# Mutations in an antibody Fv modelled against a cupin domain

The target was the Cupin 2 conserved barrel domain-containing protein from Actinomycetes bacterium.

Target sequence: MSISHVKPENIELIREDSNNLSFRQLANFNSHGADVSLTWVEINGAHRSLVTNKSTRVYYLLEGSFVFNIFPEDEILASAGDIVVIPRSQEYSFLGSGKYLVINGPAFQEGDDIYQP

Starting Fv, numbered sequentially along each chain: VH: DVQLQESGPSLVKPSQTLSLTCSVTGDSSRFLFASWIRKFPGNRLEYMGYVEQDNINNYNPSLKSRISITRDTSKNQYYLDLNSVTTEDTATYYCANAIHTYWGQGTLVTVSA VL: DIVLTQSPATLSVTPGNSVSLSCRASQSVDDTLHWYQQKSHESPRLLIKYARKRASGIPSRFRGRGRGTRFRLSINSVETEDFGMYFCQQLYSLPSTFGGGTKLEIK

Backbone model:
């Protein structure tokens, strides 16, 4: 992997209606290897409940306010400028209207998000 | 604990603007989104929209041309303005937090000539 | 908009018996569905959040279940204070929407 300069405006915006969001994969497994990924997201609604066993997730909130539902009993009210760190094997969901970065370590790969049936 | 209280007129004439205030007291008001919900005669509930900390808002599209929800962080108050009301806007109006754990007592607003 | 259809519209029950209330969504809302009770002249009271989590202070006779499009609220051994209106709400897709309600009344 070499040094790169990523300009987000050059990265495809992809719609994911099942989670009420659109995203740009700014650095991913294919472009920057297995150590870390960085995804820019705009959401308007709820993200489905999920768990991941492979990575710690860091949500850096850029704009808006969010409610994270941390199963079984916790809730986190967070706003722009806040950071929410979700460890492996934690089931959670969240809802809001705004923008965030999500950082995975190790990098996100398709299939890493496990949705409840 | 958080407490929410609606205030404003109970009677508004058709074509006027309905203006309500939600006053918030207690913990956690810094990060709350304020929602407005109304209950029509006949028990139908309608979500109107919300405003969050930076006056970013999200409105029900059915109301988008007539509704404004704003906040004043220095007063811990949230405001609802609904323009060009008709008798069909007669309802009990509630403010609530975004996760709807806390609701105000509600205020009945009648739109009548 | 996601339409929530509650059934039955009215449910008459003798105290001590158990009931189940239905909420059906026109499309998946995952588990982002809440249940409220509203008695006459009161504000709605959150009973169940995220389909199956009882809100603080809610008696264990209230149980929610479901995911996706089909949801149920069960009340075991109905008590006299349980009579009133029950609403479901989805917070999955904006705008948020409510069901038409089920009236629980004494038989």
């Amino acid at each position: 992997m070499s040094i790169s300069h990523v300009k987000p405006e050059n990265i495809e915006l992809i719609r994911e209606d099942s989670n009420n969001l659109s995203f740009r994969q700014l650095a991913n497994f294919n472009s920057h290897g297995a150590d870390v990924s960085l995804t820019w997201v705009e959401i308007n609604g709820a993200h489905r409940s999920l768990v991941t066993n492979k990575s710690t997730r860091v949500y850096y909130l850029l704009e808006g306010s969010f409610v994270f539902n941390i199963f079984p009993e916790d809730e986190i009210l967070a706003s722009a400028g806040d950071i929410v760190v979700i460890p492996r094997s934690q089931e959670y969901s969240f809802l809001g209207s705004g923008k965030y970065l999500v950082i995975n370590g190790p990098a996100f790969q398709e299939g890493d998000d496990i949705y409840q049936p | 604990d958080v407490q929410l209280q609606e205030s404003g007129p109970s009677l508004v004439k058709p074509s006027q603007t309905l203006s309500l205030t939600c006053s918030v007291t207690g913990d956690s008001s810094r990060f709350l989104f304020a929602s407005w919900i109304r209950k029509f005669p006949g028990n139908r509930l309608e979500y109107m929209g919300y405003v969050e900390q930076d006056n970013i808002n999200n409105y029900n599209p059915s109301l988008k041309s007539r509704i404004s929800i704003t906040r004043d962080t220095s007063k811990n108050q949230y405001y609802l303005d609904l323009n060009s009301v008709t008798t069909e806007d007669t309802a009990t109006y509630y403010c609530a937090n975004a996760i709807h754990t806390y609701w105000g007592q509600g205020t009945l607003v009648t739109v009548s000539a | 908009d996601i339409v929530l259809t509650q059934s039955p519209a009215t449910l008459s029950v003798t105290p001590g018996n158990s009931v189940s209330l239905s909420c059906r969504a026109s499309q998946s809302v995952d588990d982002t569905l809440h249940w409220y009770q509203q008695k006459s002249h009161e504000s709605p009271r959150l009973l169940i959040k995220y389909a199956r989590k009882r809100a603080s202070g809610i008696p264990s006779r209230f149980r929610g279940r479901g995911r996706g499009t089909r949801f149920r609220l069960s009340i075991n051994s109905v008590e006299t204070e349980d009579f009133g209106m029950y609403f479901c709400q989805q917070l999955y897709s904006l705008p948020s929407t409510f069901g038409g309600g089920t009236k629980l009344e004494i038989k």

All structures and outcomes reported here were predicted by computation; none was measured.

(1) Heavy-chain Phe31→Met and Asn58→Ser were introduced together. Phe31 had no stable target contact, while Asn58 hydrogen-bonded to target Asn44. The pair was predicted to be neutral, and the starting design remained the incumbent. Neither new residue engaged the target consistently, suggesting that the bond to Asn44 was dispensable.

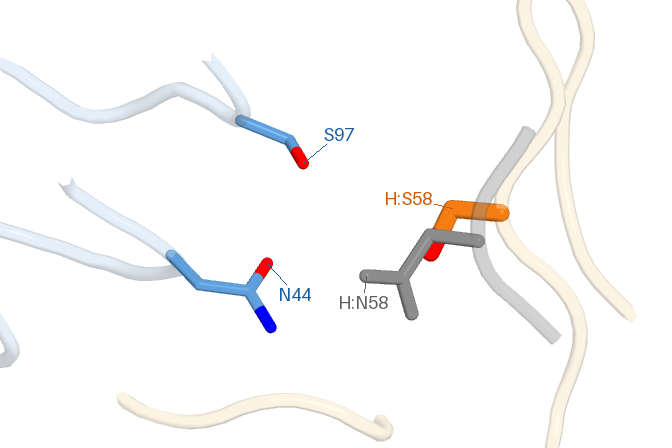
Heavy-chain Asn58→Ser near target Asn44 and Ser97, with the old side chain gray, the new one orange and target residues blue. In every panel, a dashed line is a polar contact in that particular model; the description keeps to bonds found in a majority of the models.

(2) Light-chain Tyr50→Ile replaced a CDR-L2 ring that lay against target Asn69. Predicted affinity fell sharply, and the incumbent stayed. The variant could not be placed reliably on the target. A shorter, branched side chain probably could not reproduce the flat face and polar tip of tyrosine.

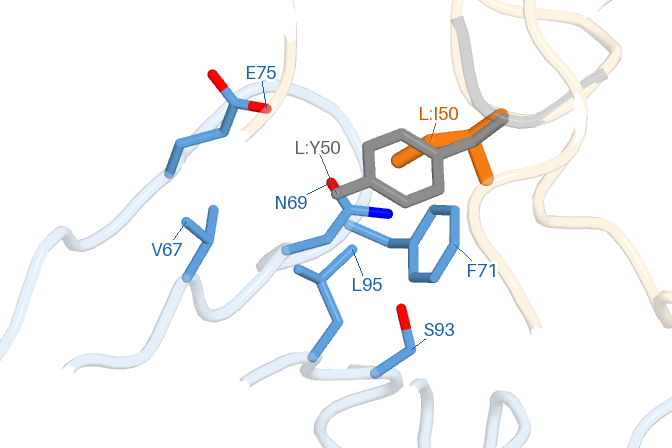
Light-chain Tyr50→Ile, overlaid on the incumbent's pose, near target Val67, Asn69 and Glu75.

(3) Light-chain Tyr92→Gly altered a CDR-L3 residue that hydrogen-bonded to the backbone of target Ser18 and, through its own backbone, to target Asn20 and Ala46. By the model, the variant was much less likely to bind, and it was dropped. No dependable binding mode emerged. Glycine can still form backbone bonds, but losing the ring and loosening the loop may have left them unsupported.

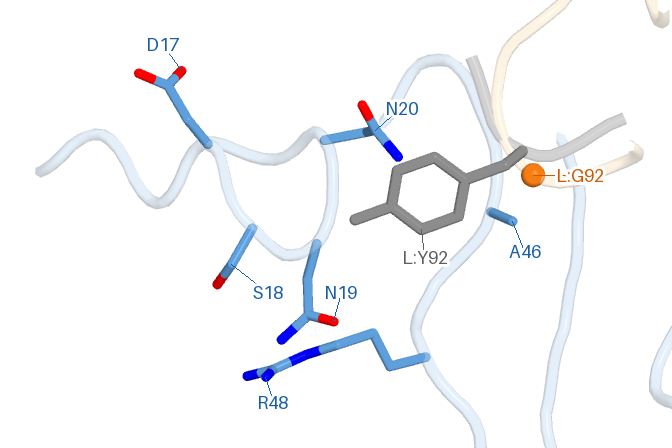
Light-chain Tyr92→Gly near target Ser18, Asn20 and Ala46.

(4) Heavy-chain Gln53→Thr was combined with light-chain Lys49→Arg. Gln53 hydrogen-bonded to target Ser79, and Lys49, a framework residue, formed a salt bridge with target Glu75. The combination was predicted to be severely damaging and was not kept. The modelled complex became uncertain. Threonine has less reach than glutamine, and arginine carries its charge on a bulkier group, so either could have been responsible.

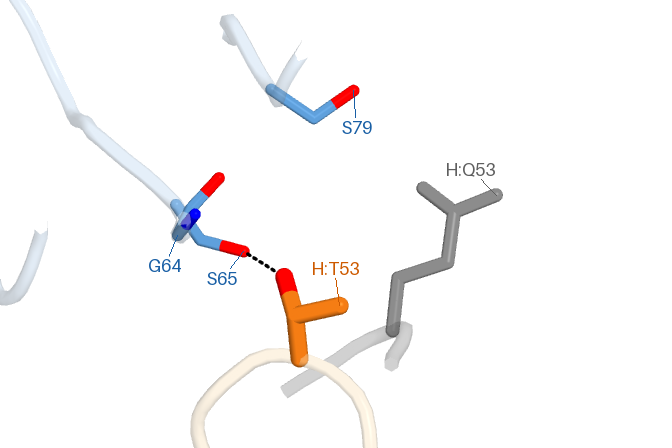
Heavy-chain Gln53→Thr near target Ser65 and Ser79.

(5) Light-chain Lys53→His changed a CDR-L2 residue that rested against target Phe71 and hydrogen-bonded to target Asn69 and the Pro72 backbone. The mutation was predicted to weaken binding greatly, leaving the incumbent in place. No clear pose was found. Shorter and mostly uncharged, histidine may have been a poor match for a stretch that includes the acidic target residues Glu73 and Glu75.

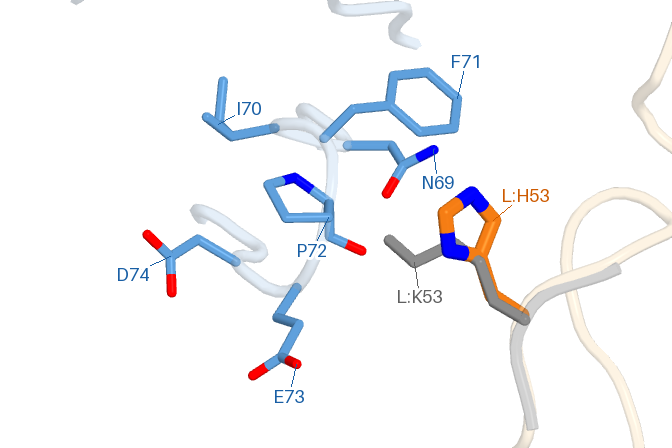
Light-chain Lys53→His, overlaid on the incumbent's pose, near target Asn69, Phe71 and Pro72.

(6) Heavy-chain Phe31→Ile accompanied light-chain Asp31→Glu. The phenylalanine made no lasting target contact, whereas the CDR-L1 aspartate hydrogen-bonded to target Ser49. Predicted affinity dropped steeply, and both mutations were discarded. The variant's placement was unreliable. The longer acid may have fitted poorly beside Ser49, although an effect of isoleucine on CDR-H1 could not be excluded.

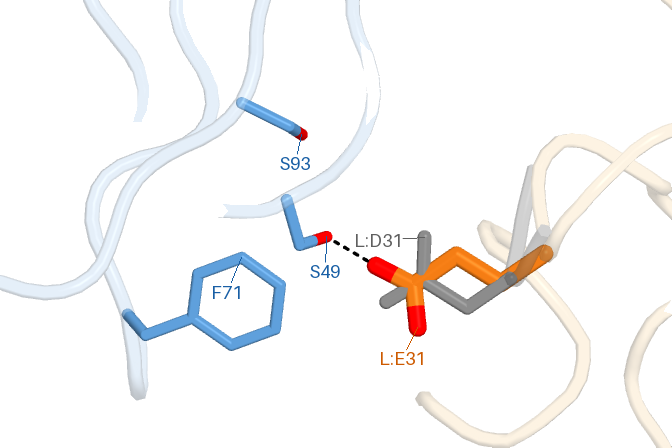
Light-chain Asp31→Glu near target Ser49, Phe71 and Ser93.

(7) Light-chain Asp31→Tyr, made alone, replaced the same partner of target Ser49. It was predicted to be strongly deleterious and was rejected. The model did not settle on a binding mode. Tyrosine may have been too long for the space between target Ser49 and Phe71.

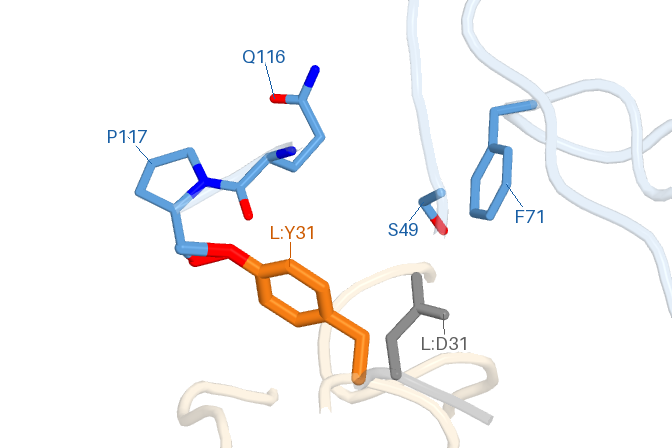
Light-chain Asp31→Tyr near target Ser49, Phe71 and Gln116.

(8) Heavy-chain Phe33→Ser removed a CDR-H1 ring that covered target Ser65, Phe66 and Val67. The model rated this variant far less likely to bind, so the incumbent stood. Its pose was indeterminate. A small polar side chain presumably could not replace the ring's nonpolar contact with this strand.

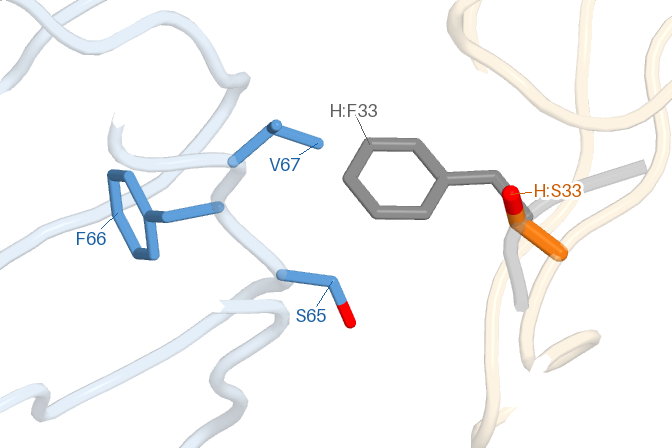
Heavy-chain Phe33→Ser, overlaid on the incumbent's pose, near target Ser65, Phe66 and Val67.

(9) Heavy-chain Phe31→Trp was paired with light-chain Leu94→Tyr. Phe31 had no regular partner on the target, while Leu94, in CDR-L3, leaned on target Asn44. A large loss of affinity was predicted, and the pair was set aside. No trustworthy complex was obtained. Both mutations added bulk, and crowding at Asn44 was plausible but was not tested separately.

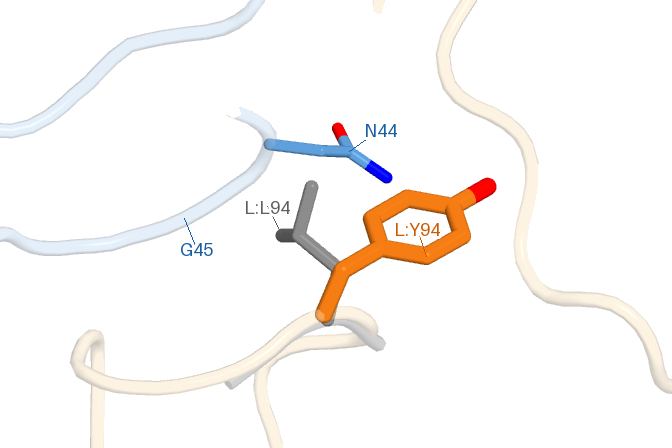
Light-chain Leu94→Tyr, overlaid on the incumbent's pose, near target Asn44 and Gly45.

(10) Heavy-chain Tyr50→Lys and light-chain Asp30→Tyr were made together. The tyrosine only grazed target Gly96 and Ser97; the aspartate lay against target Arg48 and hydrogen-bonded to the target Ser49 backbone. The variant was predicted to be highly damaging, and the starting design remained the incumbent. The binding mode was unresolved. Losing an acid beside Arg48, or adding a charge near the junction of the antibody domains, could have been the cause.

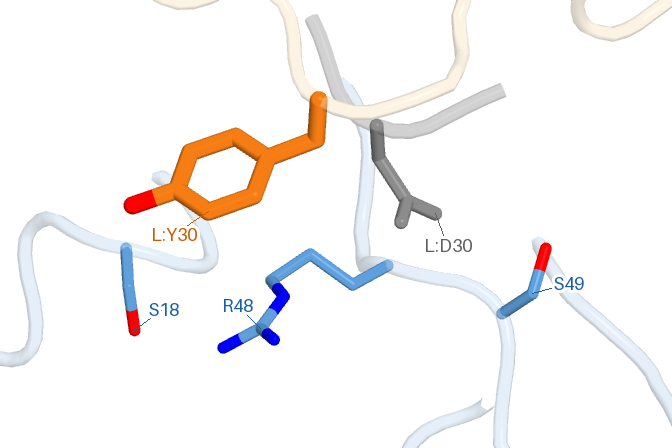
Light-chain Asp30→Tyr near target Arg48 and Ser49.

(11) Heavy-chain Tyr50→Gly was combined with light-chain Thr32→Phe. Both original contacts were marginal, Tyr50 with target Gly96 and Ser97, and Thr32 with target Ala46 and Leu95. Predicted affinity rose, and this variant became the incumbent. Gly50 made no stable target contact, but Phe32 settled against target Ala46, Ser93 and Phe94, and light-chain Tyr50 gained a hydrogen bond to target Glu75. The ring probably filled a partly nonpolar surface that threonine had left underused, though the glycine may also have contributed.

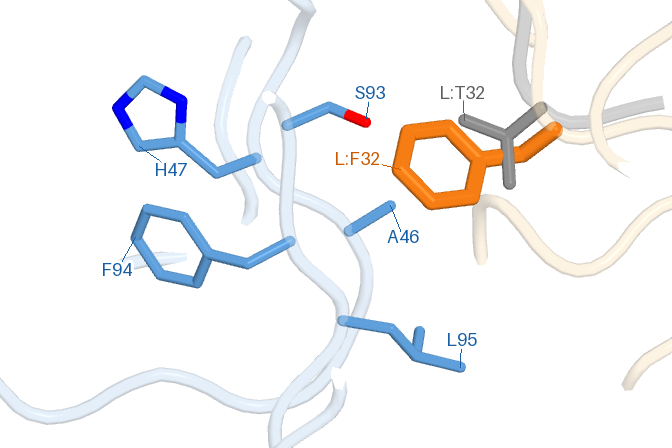
Light-chain Thr32→Phe near target Ala46, Ser93, Phe94 and Leu95.

(12) Light-chain Tyr92→Phe removed the hydroxyl from a residue that hydrogen-bonded to the target Ser18 backbone, made backbone bonds to target Asn20 and Ala46, and also rested on Ala46. The mutation was predicted to be beneficial and was carried forward. Phe92 lost the Ser18 bond, kept the other interactions and added contact with target Arg48. Together with the glycine result, this suggested that the ring mattered, while the hydroxyl bond did not repay the cost of shedding water.

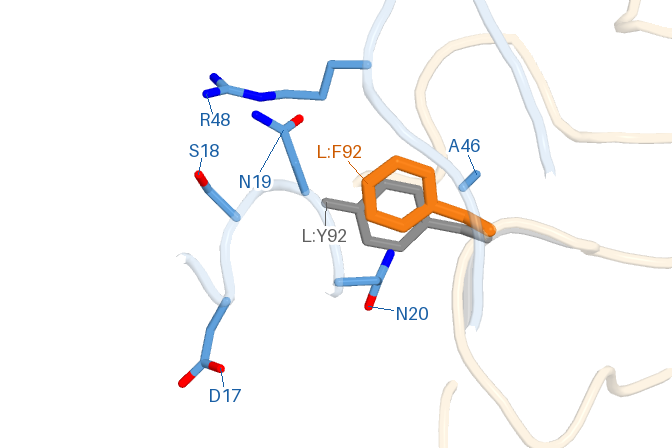
Light-chain Tyr92→Phe near target Ser18, Asn20, Ala46 and Arg48.

(13) Heavy-chain His100→Gln changed a CDR-H3 residue with no consistent target contact. The model found it tolerated but no better, and the incumbent was retained. Gln100 likewise stayed clear of the target, which probably explained the lack of effect. Elsewhere, light-chain Lys53 regained its bond to the target Pro72 backbone, without evident benefit.

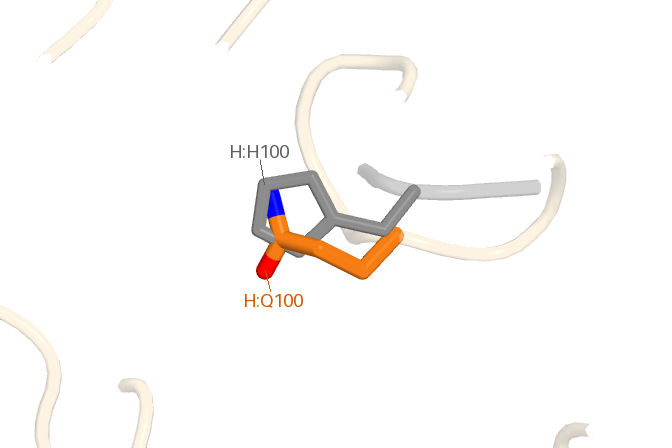
Heavy-chain His100→Gln, with no target residue near enough to be drawn.

(14) Light-chain Tyr50→Asp and Ser93→Thr were tested jointly. Tyr50 lay against target Asn69 and hydrogen-bonded to target Glu75, while Ser93 brushed target Asn20. The pair was predicted to weaken binding and was not adopted. Thr93 formed a hydrogen bond to Asn20, but Asp50 lost the tyrosine's contacts and brought a negative charge close to Glu75. Loss of the ring, as with isoleucine, together with repulsion probably outweighed the new bond.

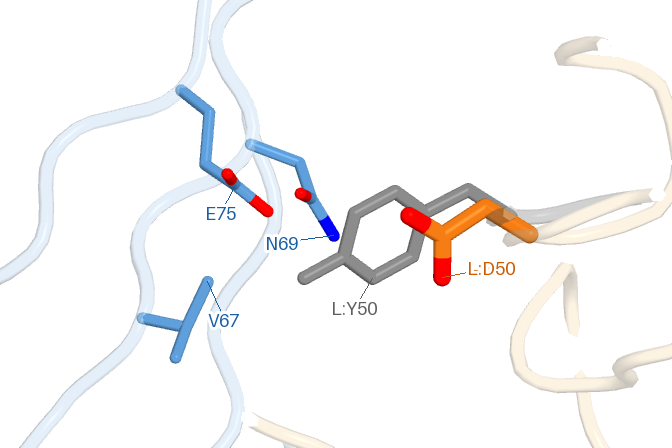
Light-chain Tyr50→Asp near target Val67, Asn69 and Glu75.

(15) Light-chain Asp31→His replaced a residue that, in the incumbent, only skimmed target Ser49 and Phe71. The variant was more likely to bind, by the model, and took over as incumbent. His31 lay against target Asn69 and Phe71 and hydrogen-bonded to target Ser93. A compact, polar ring appeared to suit this site where glutamate and tyrosine had not, although those were tried in the starting design, before the neighboring light-chain Phe32 was present.

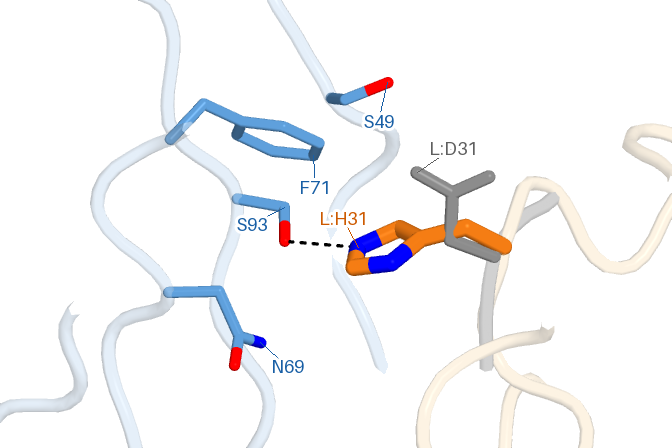
Light-chain Asp31→His near target Asn69, Phe71 and Ser93.

(16) Light-chain Phe32→Leu was made with light-chain Leu94→Thr. Phe32 spanned target Ala46, Ser93, Phe94 and Leu95, and Leu94 contacted target Asn44. Predicted affinity fell, so the incumbent held. Thr94 stayed against Asn44 and added a hydrogen bond to it, but Leu32 reached only Ala46. Light-chain His31 also lost contact with target Asn69, and light-chain Arg67 lost its salt bridge to target Glu91. Reduced coverage at position 32 seemed the likelier cause, though it was not isolated.

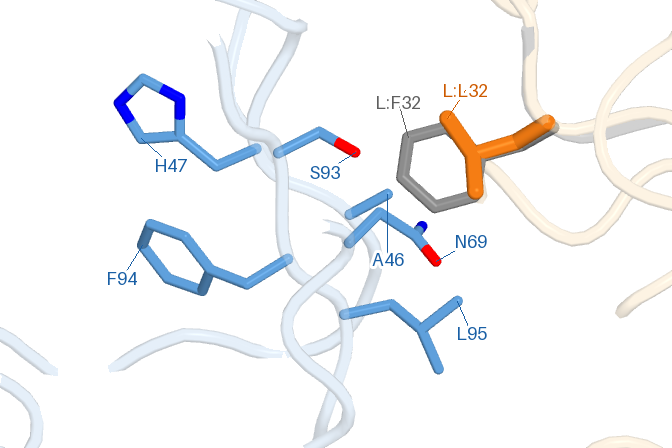
Light-chain Phe32→Leu near target Ala46, Ser93, Phe94 and Leu95.

(17) Heavy-chain Ile56→Arg altered a CDR-H2 residue lying against target Glu63 and Ser97. The change was predicted to be neutral and was not retained. Arg56 hydrogen-bonded to the Ser97 backbone but formed no salt bridge with Glu63, and heavy-chain Asn58 lost its own bond to Ser97. The gains and losses apparently cancelled.

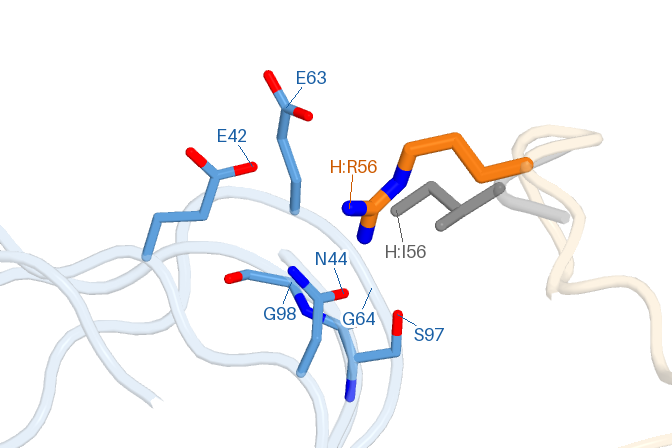
Heavy-chain Ile56→Arg near target Glu63 and Ser97.

The best design overall was variant 15, carrying heavy-chain Tyr50→Gly and light-chain Asp31→His, Thr32→Phe and Tyr92→Phe. Its interface was modelled with confidence, and its predicted binding was far stronger than that of the starting design.

Final sequence: VH: DVQLQESGPSLVKPSQTLSLTCSVTGDSSRFLFASWIRKFPGNRLEYMGGVEQDNINNYNPSLKSRISITRDTSKNQYYLDLNSVTTEDTATYYCANAIHTYWGQGTLVTVSA VL: DIVLTQSPATLSVTPGNSVSLSCRASQSVDHFLHWYQQKSHESPRLLIKYARKRASGIPSRFRGRGRGTRFRLSINSVETEDFGMYFCQQLFSLPSTFGGGTKLEIK

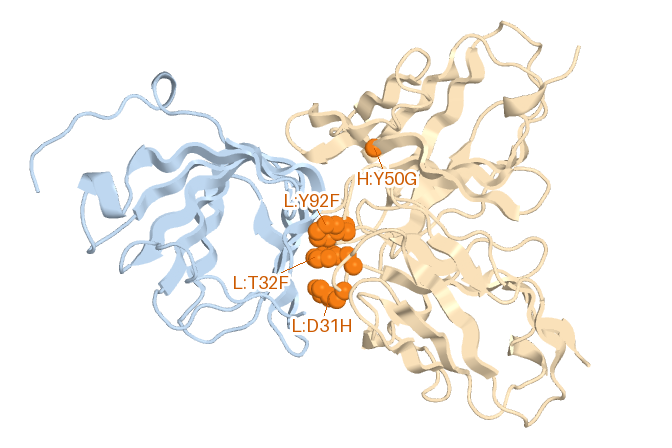
The final complex, with the target pale blue, the binder pale orange and the side chains that differ from the start as orange spheres.

The predictions favored an interface carried mainly by light-chain rings: phenylalanine at 32 across target Ala46 and Ser93–Leu95, phenylalanine at 92 against target Ala46 and Arg48, histidine at 31 beside target Asn69, Phe71 and Ser93, and tyrosine at 50 against target Asn69 and Glu75. They also favored keeping light-chain Lys53 near target Glu73. Light-chain Lys49 and Asp30 complemented target Glu75 and Arg48, but were changed only alongside other mutations, so their importance was less certain. On the heavy chain, Phe33 mattered in the starting design, although it was not among the final contacts, while positions 56, 58 and 100 tolerated the substitutions tried.

The predictions argued against stripping the rings from these positions, placing an acid near target Glu75, or putting a residue as large as tyrosine at light-chain 31. An added hydrogen bond did not appear to compensate for lost ring contact.